A serine near the end of a helix marked the site, and the starting nanobody laid an aromatic ring against it. It belonged to the target, the transcriptional regulatory protein DegU from Bifidobacterium bohemicum. Every structure and outcome here was predicted by a model, and none was tested in an experiment.

The target sequence: MRTPQLIAAIHSVAQGDAILTPRVTRQVIERGVPRALPAAQREHIRALFSTLSPREADIARLIADGLSNAEIADRLVIQQASVRRNVSRILAKLGLRDRVQIAVEWYRSGM

The starting nanobody: QVQLAESGGGLVQAGGSLRLSCAASGRTDSLRFMGWFRQAPGKERDFVAGIFLGDGSTYYADSVKGRFTITRDNYKNTLYLQMDSLKPEDTAVYYCKGQLKRDNPNIADSVWGQGTLVTVSS

Backbone model:
């Protein structure tokens, strides 16, 4: 995936309008983050993910699997508004700016 | 397998204190994180406090900072939550969570206890 397409994909995923597949997610990680994290940093990120509620953890996993808000809502049998609220809570708990960072940190931590 | 058993819940007046215990048994060397979550009627289960077993780092929800203290007895594999200055808003079922070490990226494994009820009356 080339850089302009990657930027467009990030924007689409951040809005919840596109699917972020495992392959695309790996490409985002390789282009947008340092390759190697020390073991201590990975464990800290994993600890932050462990503070998520069960619903938030499910949503974070589905985001990392590349599902859109509509697909997450359908999968969990909840309203899209509920998905958006949970994404906001996840971002706040993890100190992240957008949903793409949720997927990036999920993969970087080895979740 | 890891099993978690909570105890110490009950009825307490506002301003009072209570200590919850979570005894871990089984393959406890597989745990990397332990914590407490709570669920009030009609609400989602939400984070209260946790401890990372690697370096002992503790984490607290803003709503309980300064009032709750999480500790772990490494020899007994028991997690404690000391709850002081309790408020009616703290009324919930409290669940112990264990996060397992995971080498397989396909599954993030967590284990939960069955919960212990804490009721704080005014």

Numbering ran sequentially along each chain, without an antibody scheme. That serine was the target's Ser50, and the ring was the binder's Phe33, in CDR1. From CDR3, Lys97 hydrogen-bonded to the serine's backbone. In CDR2, Phe52 rested on target Glu43 and Ala47, and Tyr59 on target His44, Ala47 and Leu48. The framework covered the end of this helix and the stretch beyond it, and made a salt bridge to target Lys93.

A script chose the substitutions, all in the binder. Each trial began from the best design so far, and only improvements were carried forward.

## Trial 1: Tyr59 to Asp

First came Tyr59 to Asp, and its predicted consequence for complex formation was a large loss. The CDR2 tyrosine had lain across target His44, Ala47 and Leu48, whereas the variant could not be placed with confidence. A short, charged side chain was probably a poor cover for that partly nonpolar patch.

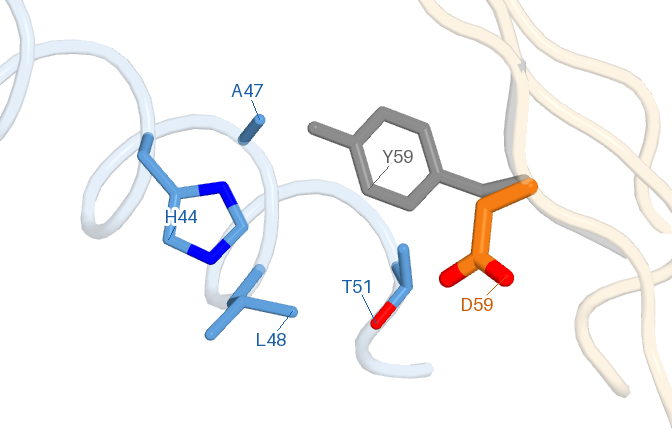
Binder Tyr59 to Asp, with the old side chain gray, the new one orange, and target His44, Ala47, Leu48 and Thr51 blue. These views use one predicted model apiece and draw its polar contacts as dashes; the text goes by what most predictions agree on, which may be fewer bonds.

## Trial 2: Phe33 to Tyr, Gln99 to Lys

We looked next at Phe33 to Tyr with Gln99 to Lys, and the prediction was sharply reduced binding. Phe33 had pressed against target Ser50, which Gln99 in CDR3 only grazed. No reliable arrangement emerged afterward, and the added hydroxyl could not be separated from the added charge as the cause.

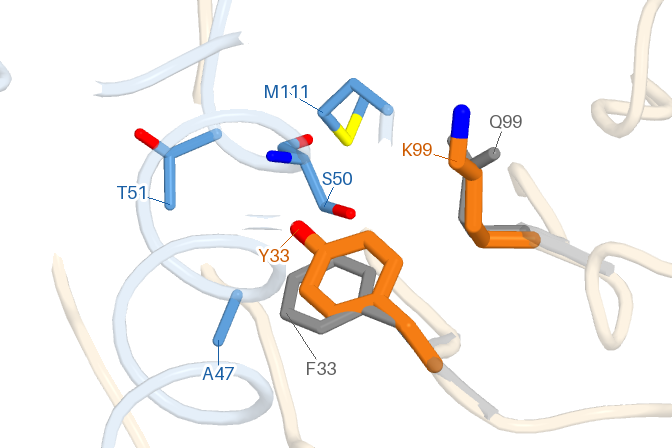
Binder Phe33 to Tyr and Gln99 to Lys, with target Ala47, Ser50, Thr51 and Met111.

## Trial 3: Phe33 to Leu

The model suggested that Phe33 to Leu left affinity far lower than before. With the ring over target Ser50 gone, the binder had no convincing position. Leucine kept the side chain nonpolar, so the flat shape or greater reach of phenylalanine may have mattered.

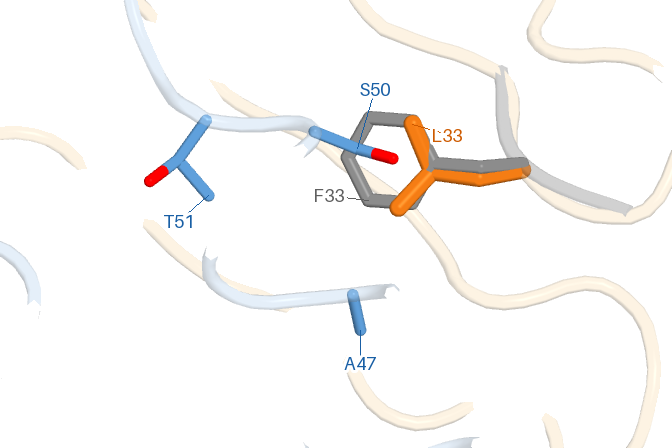
Binder Phe33 to Leu, shown with target Ala47, Ser50 and Thr51.

## Trial 4: Pro105 to Ala

Computed against the best design so far, Pro105 to Ala came out negative for binding. This CDR3 proline had only brushed target Gly110 and Met111, yet the alanine variant's placement was uncertain. So light a contact hardly explained the result; perhaps proline's rigidity had helped shape the loop.

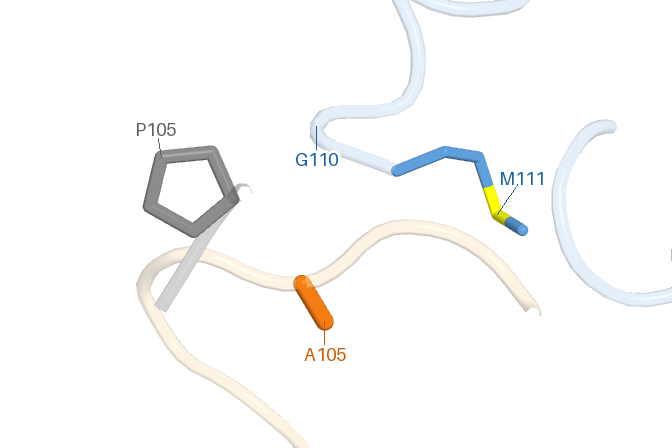
Binder Pro105 to Ala, with target Gly110 and Met111.

## Trial 5: Phe52 to Trp, Tyr59 to Val

On a quick pass, Phe52 to Trp with Tyr59 to Val seemed to hurt predicted binding badly. Between them, the original CDR2 rings had covered target Glu43, His44, Ala47 and Leu48. Enlarging one and removing the other left no dependable complex, whether through crowding, lost packing or both.

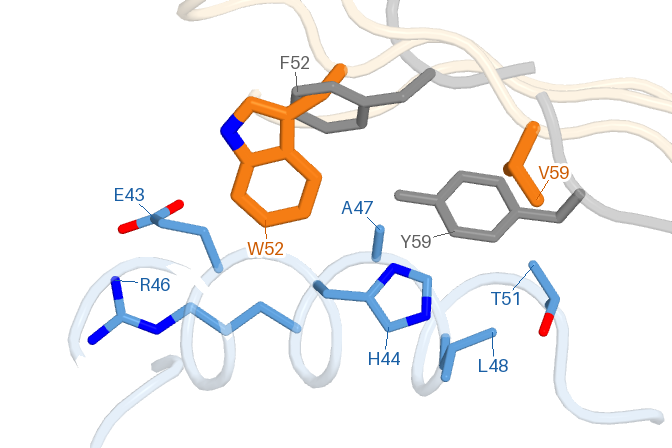
Binder Phe52 to Trp and Tyr59 to Val, with target Glu43, His44, Arg46, Ala47, Leu48 and Thr51.

## Trial 6: Arg32 to Phe

For Arg32 to Phe, the predicted consequence for complex formation was a gain. The CDR1 arginine had scarcely reached target Arg46. Phenylalanine packed against it, and binder Gln99 also settled onto target Ser50. The substitution plausibly removed repulsion between positive charges while offering the target's arginine a flat surface to lie on. This became the best design so far.

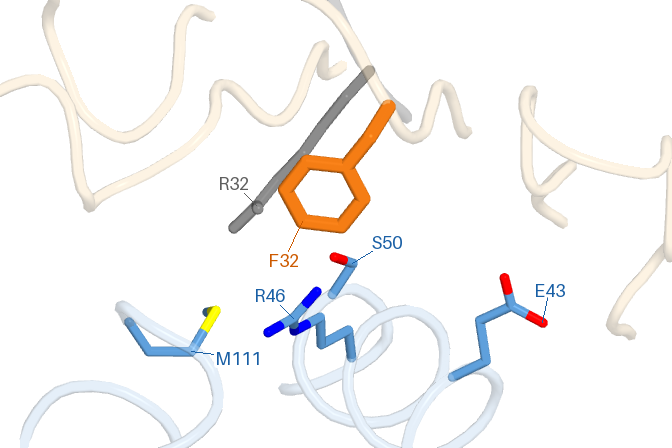
Binder Arg32 to Phe, with target Glu43, Arg46, Ser50 and Met111.

## Trial 7: Phe33 to Tyr

With Phe32 in place, we looked at Phe33 to Tyr alone, and the prediction was reduced binding. Phenylalanine had sat on target Ala47 and Ser50, but the binder now docked differently, with tyrosine against target Ala92. The original spot may have lacked room, or a polar partner, for the hydroxyl.

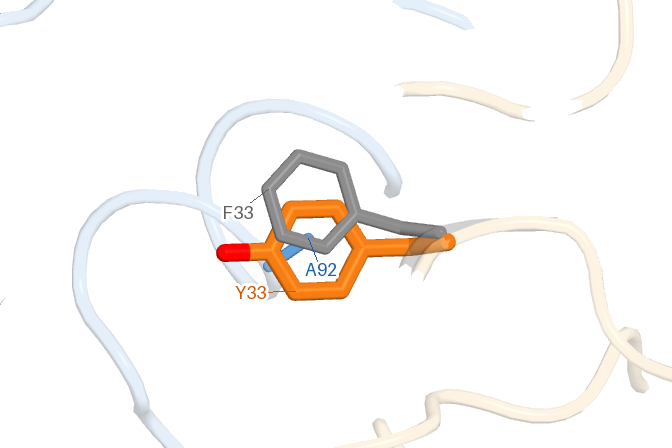
Binder Phe33 to Tyr, shown with target Ala92.

## Trial 8: Asp55 to Thr, Tyr59 to Arg

The model suggested that Asp55 to Thr with Tyr59 to Arg, both in CDR2, left affinity lower. Asp55 had grazed target His44, and threonine found no lasting contact. Tyr59 had by now added a hydrogen bond with that histidine to its packing, while arginine merely skimmed target Leu48 and Thr51. The visible change was larger at position 59, but neither substitution was isolated.

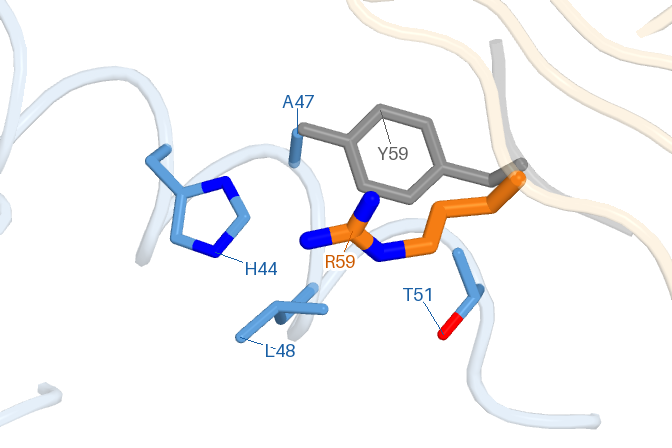
Binder Tyr59 to Arg, with target His44, Ala47, Leu48 and Thr51.

## Trial 9: Arg102 to Thr

Set against the best design so far, Arg102 to Thr gave a negative computed outcome for binding. The CDR3 arginine had leaned on target Gly110 and Met111 and hydrogen-bonded to the latter's backbone. Threonine held no steady contact, and the binder took a different position. It was probably too short to reach the end of the target chain.

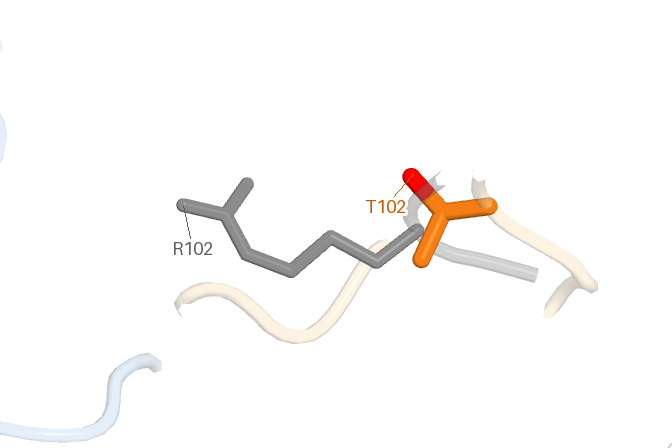
A close view of binder Arg102 to Thr.

## Trial 10: Phe52 to Asp

Phe52 to Asp seemed, in the prediction, to hurt binding severely. The ring had covered target Glu43 and Ala47, and without it the model found no trustworthy fit. Aspartate gave up nonpolar surface and would have brought a negative charge near the glutamate, both likely penalties.

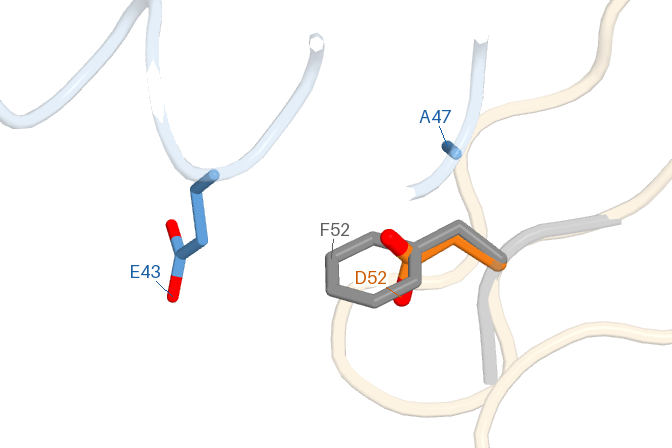
Binder Phe52 to Asp, with target Glu43 and Ala47.

## Trial 11: Tyr59 to Lys

Then came Tyr59 to Lys, and its modelled effect on complex formation was a loss. Lysine lay along target Leu48 and Thr51, but gave up tyrosine's hydrogen bond to target His44 and its packing on His44 and Ala47. Binder Phe33 also slipped off that alanine. A flexible carbon chain apparently replaced only part of what the ring had supplied.

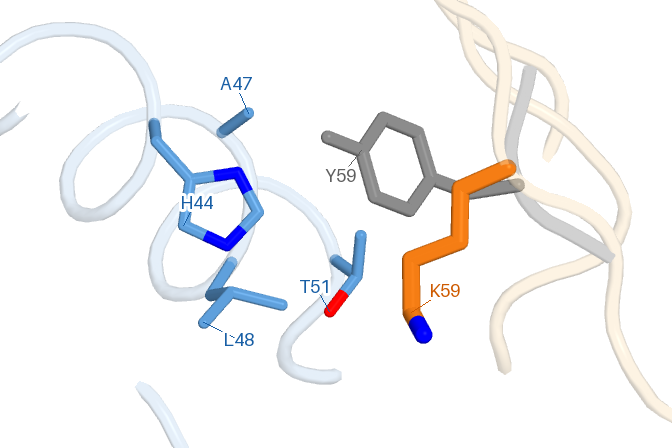
Binder Tyr59 to Lys, with target His44, Ala47, Leu48 and Thr51.

## Trial 12: Tyr59 to Val

We looked at Tyr59 to Val on its own, and the predicted call was much weaker binding. No credible complex formed. Valine could not supply the hydrogen bond to target His44 and was probably too short to span target Ala47 and Leu48. It might therefore have sufficed for the loss in trial 5, leaving tryptophan at binder position 52 an open question.

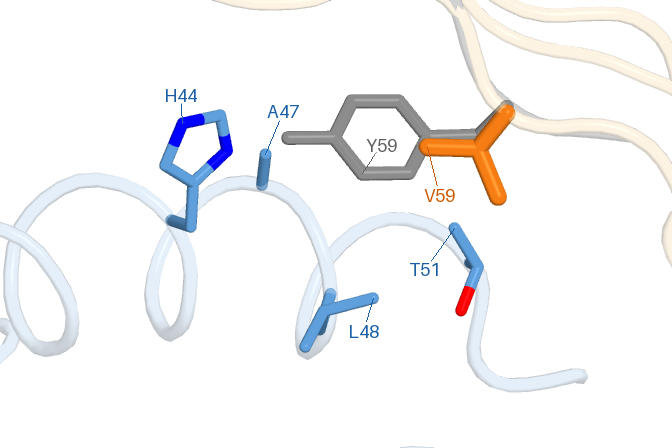
Binder Tyr59 to Val, with target His44, Ala47, Leu48 and Thr51.

## Trial 13: Lys101 to Gly, Asn104 to Arg

The model suggested that Lys101 to Gly with Asn104 to Arg left affinity higher than before. Neither original CDR3 residue had held a steady contact, and Arg104 made none, but the backbone of Gly101 hydrogen-bonded to target Arg46. Glycine's flexibility, or the removal of lysine's charge, may have let the loop approach. Neither substitution could take sole credit, and both went into the best design so far.

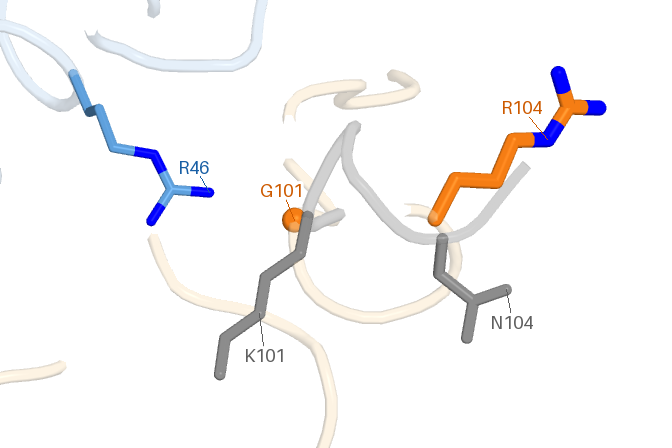
Binder Lys101 to Gly and Asn104 to Arg, with target Arg46.

## Trial 14: Phe33 to Ile

Computed against that updated design, Phe33 to Ile was strongly negative for binding. The ring had now spanned target Ala47, Ser50 and Thr51, while the isoleucine variant could not be reliably docked. As with leucine, a branched side chain seemed unable to stand in for a flat one.

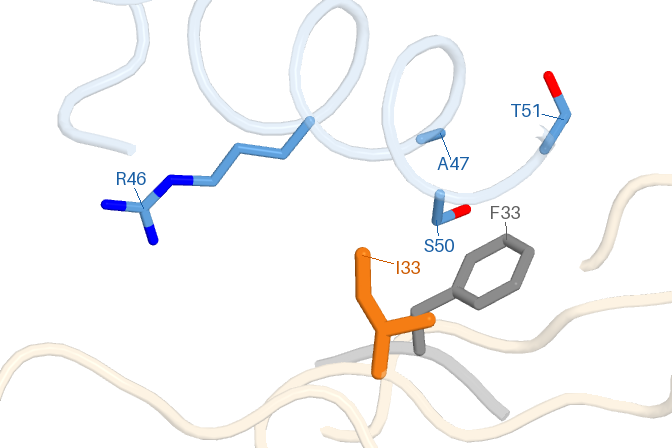
Binder Phe33 to Ile, with target Arg46, Ala47, Ser50 and Thr51.

## Trial 15: Tyr59 to His, Gly101 to Leu

Taken together, Tyr59 to His and Gly101 to Leu seemed to damage predicted binding heavily. Tyrosine had hydrogen-bonded to target His44 and covered target Ala47, Leu48 and Thr51, while glycine's backbone had engaged target Arg46. The variant's position was left unresolved. Histidine may have lacked reach, or leucine may have distorted the loop; the pair could not tell us which.

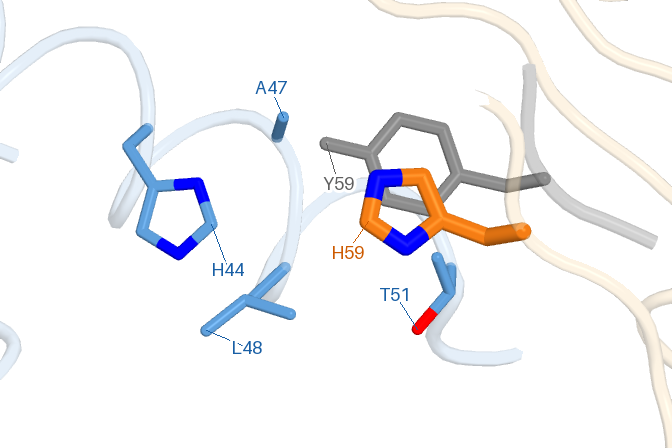
Binder Tyr59 to His, with target His44, Ala47, Leu48 and Thr51.

## Trial 16: Phe33 to Ser

The expected consequence of Phe33 to Ser for complex formation was a large loss. Where the ring had rested on target Ala47, Ser50 and Thr51, the model could no longer settle on a complex. A small polar side chain presumably left that stretch of helix uncovered.

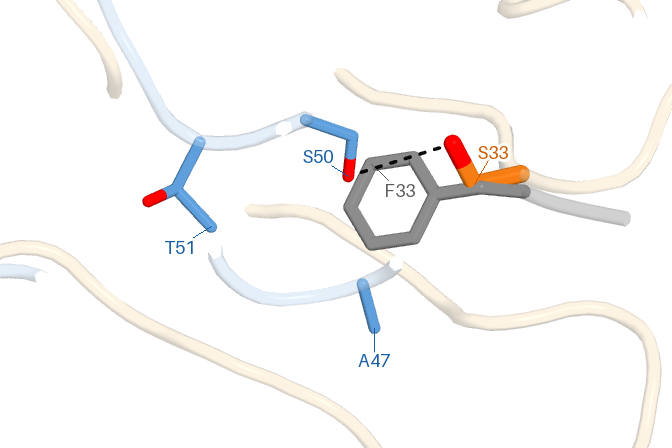
Binder Phe33 to Ser, with target Ala47, Ser50 and Thr51.

## Trial 17: Phe52 to Ile

We looked at Phe52 to Ile, and the prediction was enhanced binding. Isoleucine met target Glu43 and Ala47 just as phenylalanine had, while binder Tyr59 lost its packing on target Thr51. Those contacts did not explain the gain, although they suggested that nonpolar bulk could serve here without a ring. Ile52 joined the best design so far.

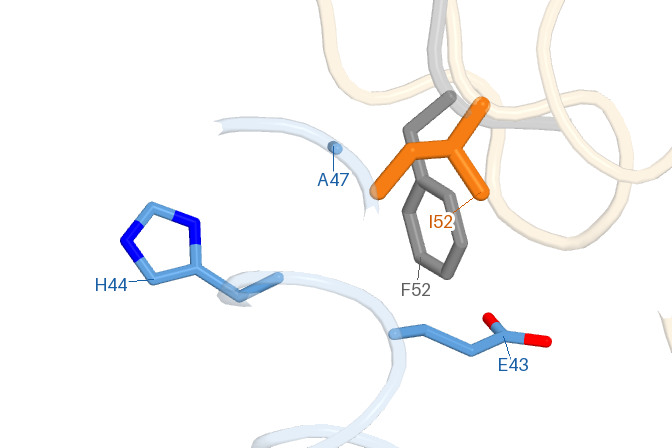
Binder Phe52 to Ile, with target Glu43, His44 and Ala47.

## Trial 18: Phe33 to Ser alongside Ile52

The model suggested that Phe33 to Ser, in this new background, left affinity far lower. Phenylalanine had covered target Ala47 and Ser50, whereas serine only brushed the latter. Binder Ile52 also came away from target Glu43, and binder Gln99 from target Ser50. The ring may thus have helped to seat its neighbours.

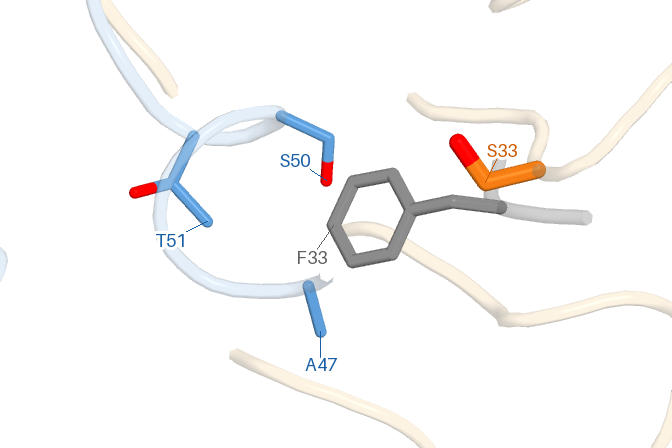
Binder Phe33 to Ser, shown with target Ala47, Ser50 and Thr51.

## Trial 19: Ile107 to Val

Computed against the best design so far, Ile107 to Val was essentially flat for binding. The CDR3 isoleucine had lightly touched target Gly110 and Met111. Valine kept no regular contact, while binder Pro105 came to rest on that methionine. Trimming a marginal contact apparently cost little, but without a gain the substitution was not kept.

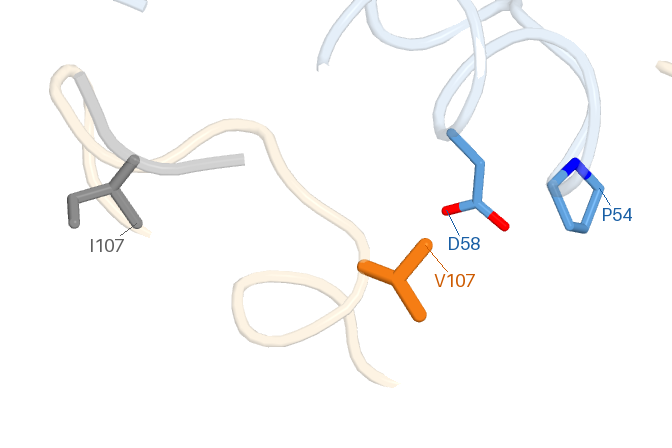
Binder Ile107 to Val, with target Pro54 and Asp58.

## The design and its target

The best design overall came from trial 17 and carried Arg32 to Phe, Phe52 to Ile, Lys101 to Gly and Asn104 to Arg. It was predicted to bind far better than the start, with moderate confidence in the modelled interface.

Its sequence: QVQLAESGGGLVQAGGSLRLSCAASGRTDSLFFMGWFRQAPGKERDFVAGIILGDGSTYYADSVKGRFTITRDNYKNTLYLQMDSLKPEDTAVYYCKGQLGRDRPNIADSVWGQGTLVTVSS

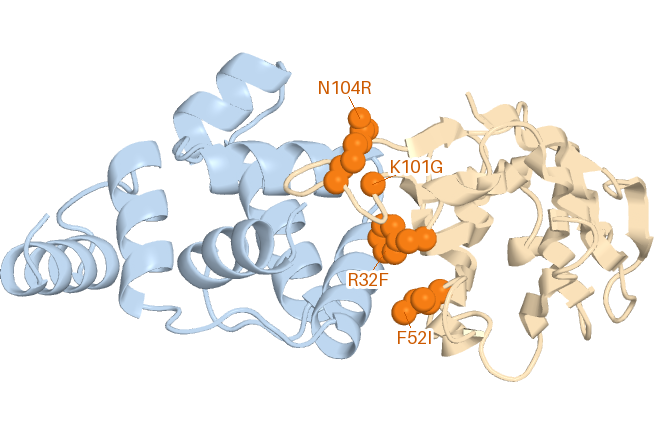
The whole final complex, with the target pale blue, the binder pale orange, and side chains that differ from the start as orange spheres.

So what did this target want? The predictions favored broad side chains along its helix from Glu43 to Thr51. At binder position 33 they favored phenylalanine, over target Ala47 and Ser50; leucine, isoleucine, serine and even tyrosine all fared worse. At position 59 they favored tyrosine, which combined packing with a hydrogen bond to target His44. Aspartate, valine and lysine each lost ground there, as did the pairs containing arginine or histidine.

At binder position 52, they preferred isoleucine to phenylalanine and argued strongly against aspartate beside target Glu43. Near target Arg46, they favored replacing positive side chains, with phenylalanine at 32 and glycine at 101, though glycine was only introduced together with Arg104. They also favored keeping Arg102 and Pro105 in CDR3, although neither was prominent in the final interface.

The framework supplied much of the remaining contact. Its Phe37 and Phe47 lay on target Thr51, its Arg45 and Trp112 on target Pro54, and its Glu44 and Asp46 made salt bridges with target Arg55 and Lys93, respectively. None of these was varied, so their importance remained untested. Above all, the predictions favored keeping the binder's Phe33 and Tyr59, placing nonpolar side chains at 32 and 52, and avoiding charge at all four positions.